Designing a minibinder against a YgiT-type zinc finger protein

The target is a YgiT-type zinc finger protein from a Chloroflexota bacterium.

Target sequence: MSASSDELRSRLQERAYEAIENLLRQKAGRRDLSMSEMEDLVGDLEIELRQSLLQEMVVDAQQTRPGLCERCGGKLRYKGKKSRQVVTLRGEVKVERDYYQCQTCGKGHFPPG

Starting binder: SSEEIEISKILIDILKEVFEKLVEEGDEEAVEILYRLVLKIANRINPGLGRKIYEEFEKKIRERQ

All structures and binding effects here are computed predictions, not measurements.

Round 1. Following I10F + I14M + E32A + L37Q, predicted binding is greatly reduced. In the starting binder, I10 rests on target L53, I14 on target R9, L12 and Q13, and L37 on target V42, L45 and E46; E32 has no steady partner. The variant has no reliable pose, so the cause is unclear, though polar glutamine may suit the largely greasy site of binder L37 poorly.

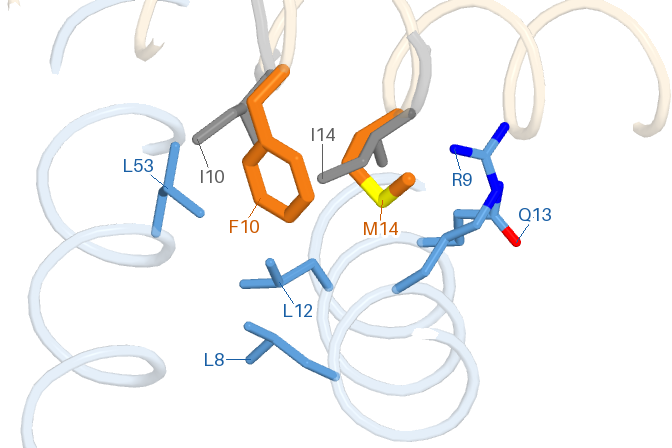
I14M and I10F laid onto the earlier pose near target R9, L12, Q13 and L53, with old side chains gray, new ones orange and target residues blue. Only one of the repeated predictions is pictured each time, with dashes for its possible hydrogen bonds; the text counts only contacts that most of the models share.

Round 2. The I14V + R44K variant shows essentially unchanged predicted binding. The smaller binder V14 still lies against target L12 and Q13 but lets go of R9. Binder K44 preserves the salt bridge to target E46, suggesting that either positive side chain can serve. The starting design remains the current lead.

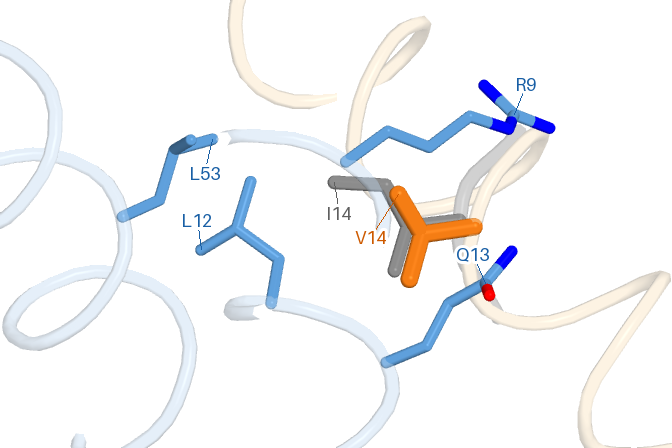
I14V beside target R9, L12, Q13 and L53.

Round 3. The computed effect of L11R + I41V is a steep decline from the current lead. Binder L11 normally nestles among target L49, R50 and L53, while binder I41 leans on target E46. No dependable pose emerges. Placing arginine among leucines and beside another positive charge is a plausible cause, but the swaps are not separated.

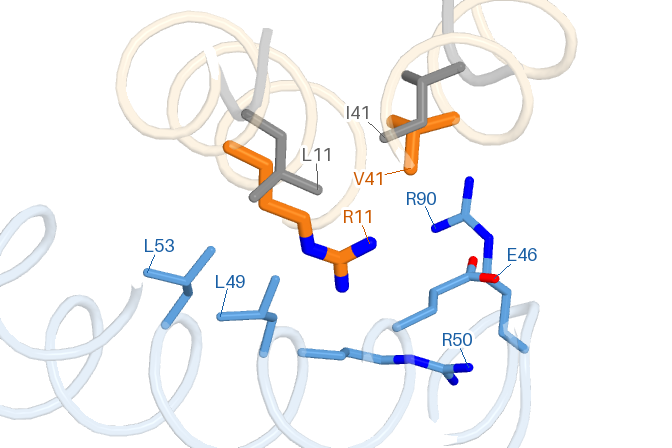
L11R and I41V near target E46, L49, R50, L53 and R90.

Round 4. E4D + I7L + D13Q + V18F produces about the same predicted binding, and is not kept. Binder D4 gains a salt bridge to target R50 and touches L89, while binder L7 trades target L54 for R50. Binder Q13 gives up the salt bridge to target R9, binder F18 retains only target Y17, and binder E29 loses its pairing with target K27. Gains and losses may cancel.

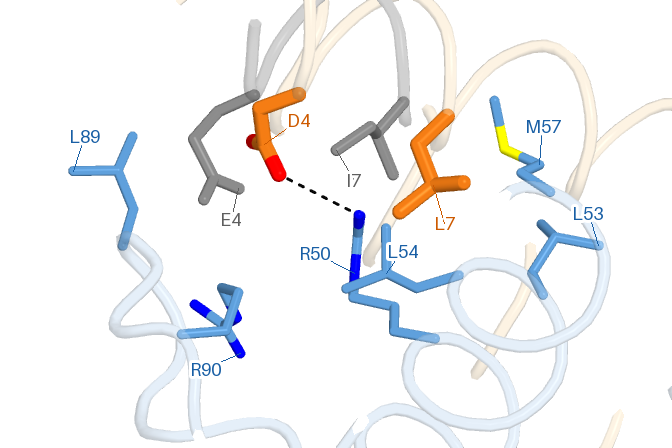
I7L and E4D near target R50, L53, L54 and L89.

Round 5. The pair L15Y + E17H is predicted to underperform the current lead by a wide margin. Binder L15 had met target L49, and binder E17 had formed a salt bridge with target R9 and a hydrogen bond with Q13. With no credible pose to inspect, one can only suspect that tyrosine fits the leucine's space badly or that the acid is missed.

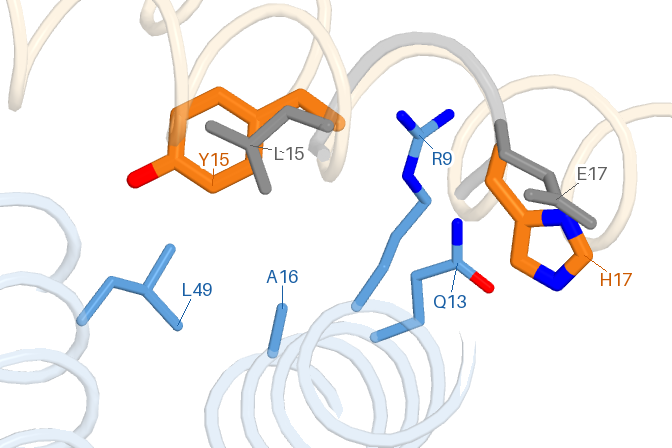
E17H and L15Y near target R9, Q13, A16 and L49.

Round 6. Following K21N + L22Y, the modelled complex shows improved binding, and this becomes the current lead. Binder K21 had no steady contact, whereas N21 hydrogen-bonds to target Y17. Binder Y22 keeps the leucine's contact with target Y17, extends to I20 and hydrogen-bonds to E21. A ring tipped with a hydroxyl seems well matched to this partly greasy, partly polar patch, although either swap could supply the gain.

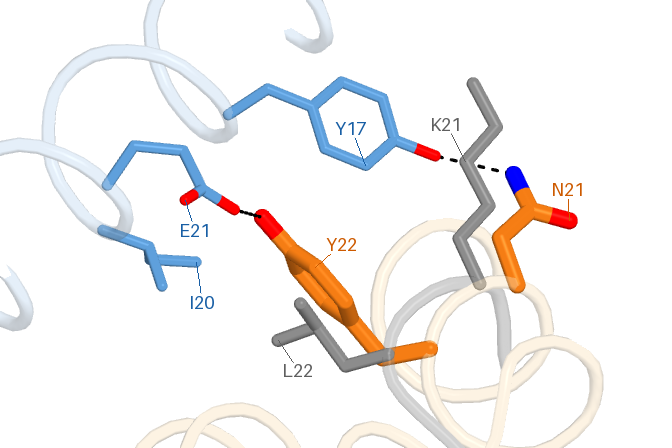
L22Y and K21N beside target Y17, I20 and E21.

Round 7. After I7Q + I10L, predicted binding is enhanced, and both swaps join the current lead. Binder position 7 moves from target L54 to L53 and M57, where glutamine can lay its carbon stem while keeping its polar tip in water. Binder L10 only grazes target R9 and L53, and binder L11 loses target L53. These contacts do not readily explain the gain.

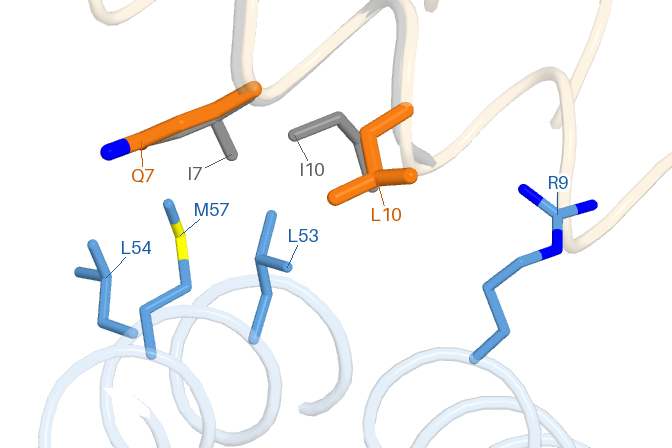
I7Q and I10L near target R9, L53, L54 and M57, with the old binder laid onto the new pose.

Round 8. The I14T + I41T variant shows sharply reduced predicted binding. Binder T14 still meets target R9, L12 and Q13, but binder T41 hardly reaches target E46. Binder K40 also loses its salt bridge to that glutamate, and binder L15 and L37 part from target L49 and V42. Bringing hydroxyls into formerly hydrophobic positions probably loosens the fit, despite extra packing by binder L10.

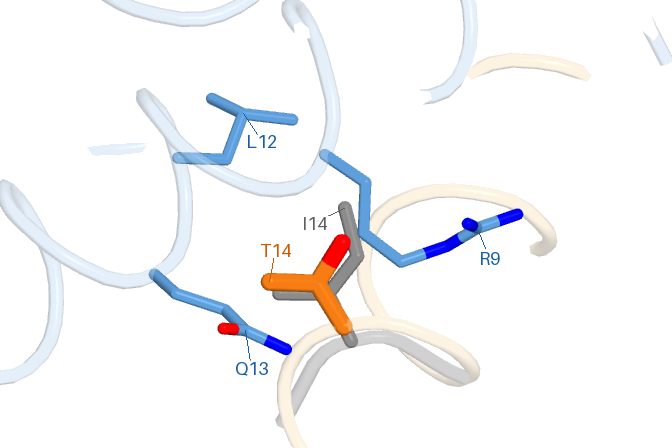
I14T against target R9, L12 and Q13.

Round 9. Relative to the current lead, Q7N + L15H + Y22H + E29R lowers computed binding drastically. The swaps alter the binder's contacts with target L53 and M57 (from Q7), L49 (from L15) and Y17, I20 and E21 (from Y22). They also reverse the charge of binder E29, which had paired with target K27. No trustworthy pose remains to show which matters most.

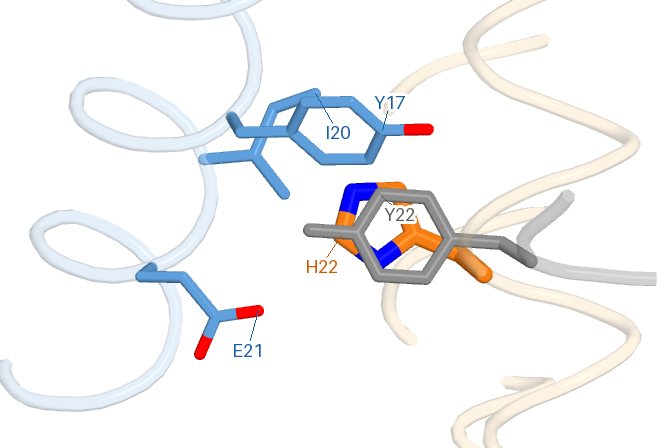
Y22H laid onto the earlier pose near target Y17, I20 and E21.

Round 10. L15K + E17K produces much looser predicted binding. Lysines replace the binder leucine facing target L49 and the binder glutamate bonded to target Q13, and the complex has no convincing pose. Tyrosine, histidine and lysine at binder position 15 have all accompanied this result, which suggests a need for an aliphatic side chain, though none is tested alone.

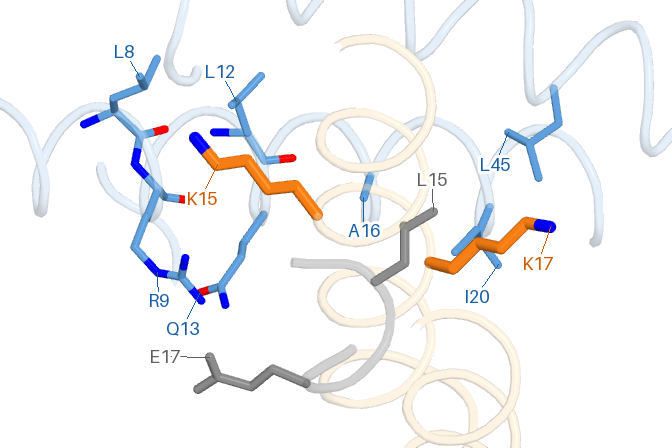
L15K and E17K laid onto the earlier pose near target R9, L12, Q13, A16, I20 and L45.

Round 11. In the predictions, V18M + Y22L underperforms the current lead. Binder M18 adds target A16 to its neighbours, but binder L22 keeps only target Y17, dropping I20 and the hydrogen bond to E21. Binder N21 also loses its bond to target Y17, and binder L15 leaves target L49. Undoing much of the network from round 6 is a likely cost.

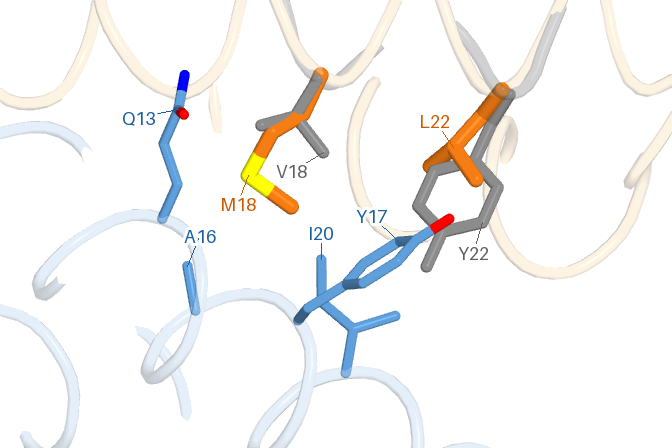
V18M and Y22L near target Q13, A16, Y17 and I20, with the old binder laid onto the new pose.

Round 12. Following I14V + E17T + E29D + E55R, the complex shows improved predicted binding, and the whole set is carried forward. Binder V14 retains target R9, L12 and Q13, and binder L10 gains target L12. Yet binder T17 gives up the hydrogen bond to target Q13, binder D29 lacks the salt bridge to target K27, and binder R55 has no steady partner. The contacts leave the gain unexplained, but those polar links appear dispensable.

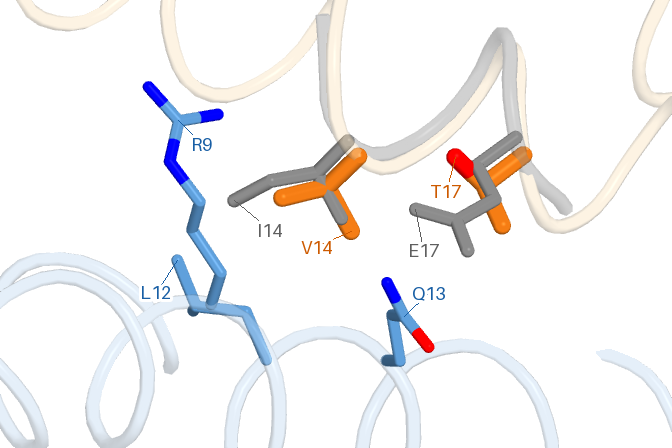
I14V and E17T beside target R9, L12 and Q13.

Round 13. With L11I + D13L, predicted binding is greatly reduced. Binder I11 touches target R50 and L53 in place of L49. Binder L13 merely rests on target R9, where aspartate made a salt bridge. Since losing that bridge was tolerated in round 4, the altered shape at binder position 11 is a reasonable suspect: isoleucine branches closer to the backbone than leucine does.

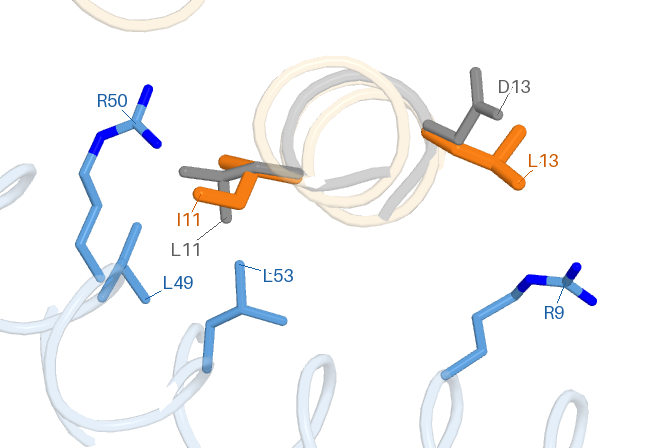
L11I and D13L near target R9, L49, R50 and L53.

Round 14. The L34K + K40E + I41L + R44V variant shows far weaker predicted binding. The pose shifts, with binder K34 leaving target I20 for E21 and L24, and binder L41 spreading onto target V42, L45 and L49. Binder positions 40 and 44 both forfeit their salt bridges to target E46, and binder S8 and L15 detach from target R50 and L49. The new packing apparently cannot repay these losses.

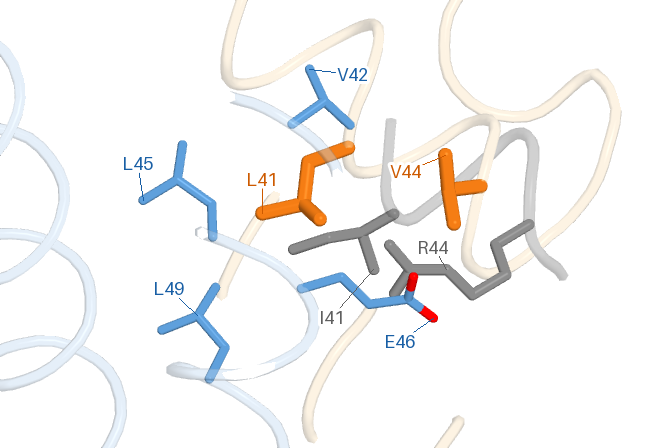
I41L and R44V near target V42, L45, E46 and L49, with the old binder laid onto the new pose.

Round 15. The modelled effect of Y22F + R36Y + I41V + R44E is weaker binding than the current lead's. Binder F22 keeps its packing but has no hydroxyl to bond with target E21, and binder Y36 retains target M38 but not V42. Binder E44 pairs with target R50 and R90 at the price of facing the like charge of E46. Binder V41 still touches target E46, but binder L11 and L15 both leave target L49. Any of these losses could contribute.

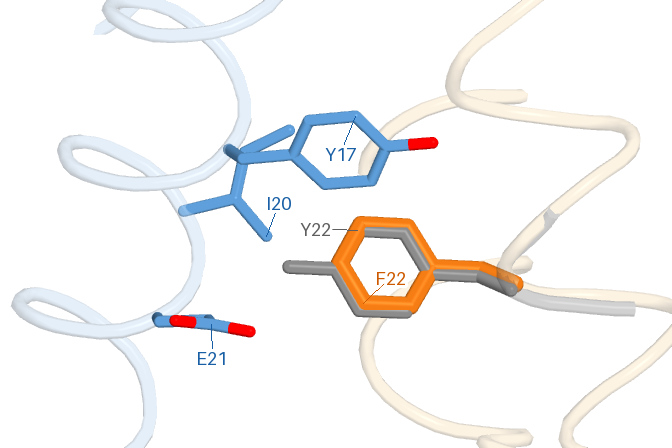
Y22F beside target Y17, I20 and E21.

Round 16. D13E + Y35F gives roughly equivalent predicted binding, so the current lead stays. Binder E13 maintains the salt bridge to target R9, whose flexible side chain can presumably meet either acid. Binder position 35 makes no steady target contact with or without its hydroxyl.

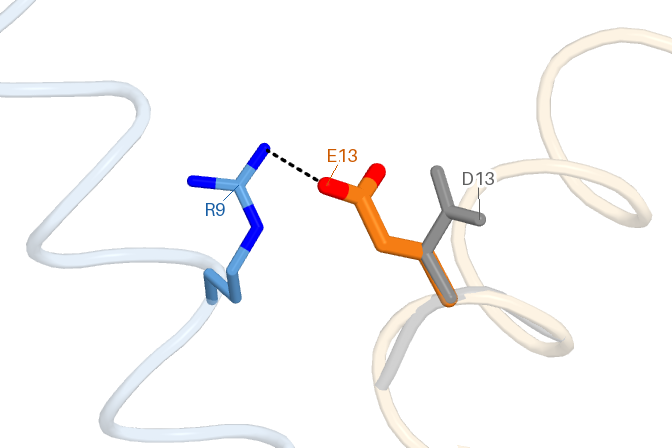
D13E beside target R9.

Round 17. The pair S8N + K60I is expected to bind less well than the current lead. Binder N8 hydrogen-bonds to target R50 just as serine did, and binder position 60 stays off the interface. However, binder L11 loses target L49 and binder I41 loses target E46. The larger asparagine may nudge the helices out of their close fit.

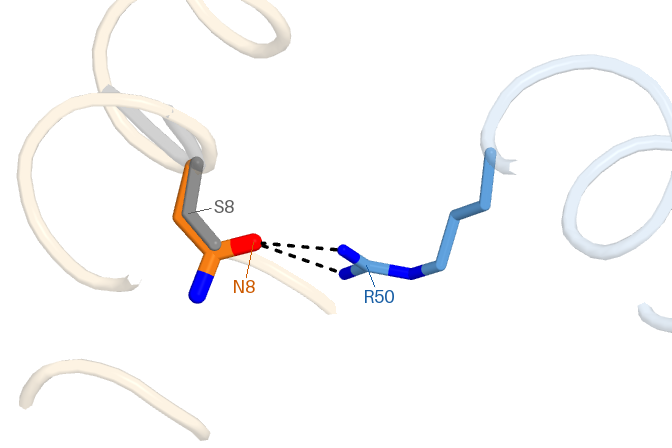
S8N beside target R50, with the old binder laid onto the new pose.

Round 18. Following E4R + S8N, the complex shows impaired predicted binding. Binder R4 abandons the contact with target L89, while binder N8 keeps the bond to target R50. Binder L11 again slips off target L49, now onto R50, and binder I41 again leaves target E46. The same losses with a different companion swap point toward S8N, without proving it responsible.

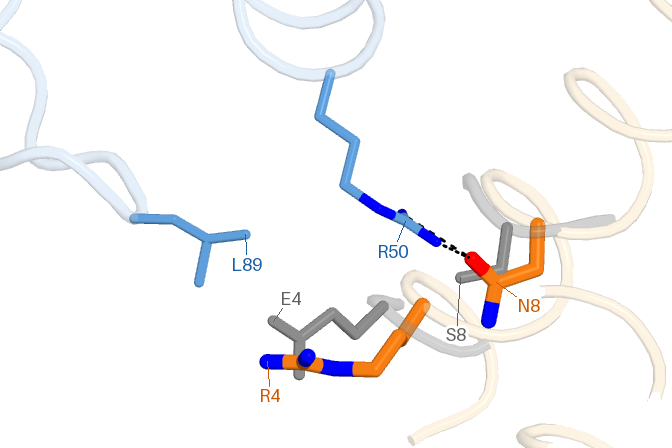
S8N and E4R near target R50 and L89.

The best design overall comes from round 12 and carries I7Q + I10L + I14V + E17T + K21N + L22Y + E29D + E55R. It is predicted to bind far better than the starting design, with a confidently modelled interface.

Final binder: SSEEIEQSKLLIDVLKTVFENYVEEGDEDAVEILYRLVLKIANRINPGLGRKIYREFEKKIRERQ

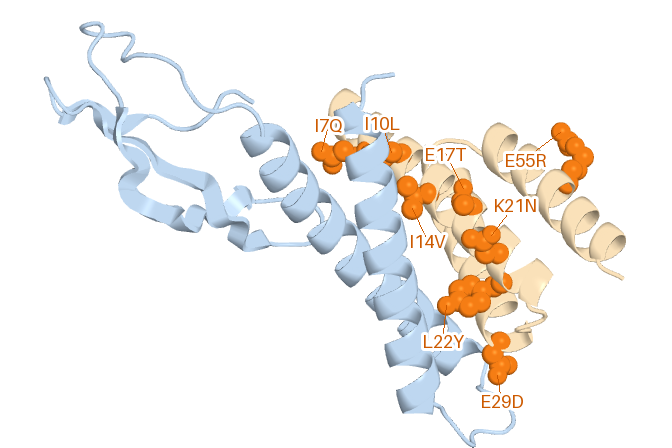
The final complex, with the target pale blue, the binder pale orange and side chains that differ from the start as orange spheres.

What the predictions favor for this target is a hydrophobic face on the binder's first two helices, edged with polar contacts. Binder L11 and L15 cover target L49, and both are best left as leucine. Binder L34, L37 and I41 continue the aliphatic surface over target I20, V42, L45 and the stem of E46. Binder position 14 accepts valine or isoleucine against target L12 and Q13, with L10 alongside and Q7 on target L53 and M57.

Around that core, the models favor binder N21 and Y22 for hydrogen bonds to target Y17 and E21, a small serine at binder position 8 for target R50, and positive side chains at binder positions 40 and 44 for target E46. Either acid at binder position 13 can pair with target R9, while the polar links from binder positions 17 and 29 appear optional.

The predictions argue against polar or charged groups in the aliphatic core, replacing binder Y22, enlarging binder S8 or removing the positive charges facing target E46. Because the swaps came in groups, these preferences are inferences, and new contacts alone do not guarantee better predicted binding.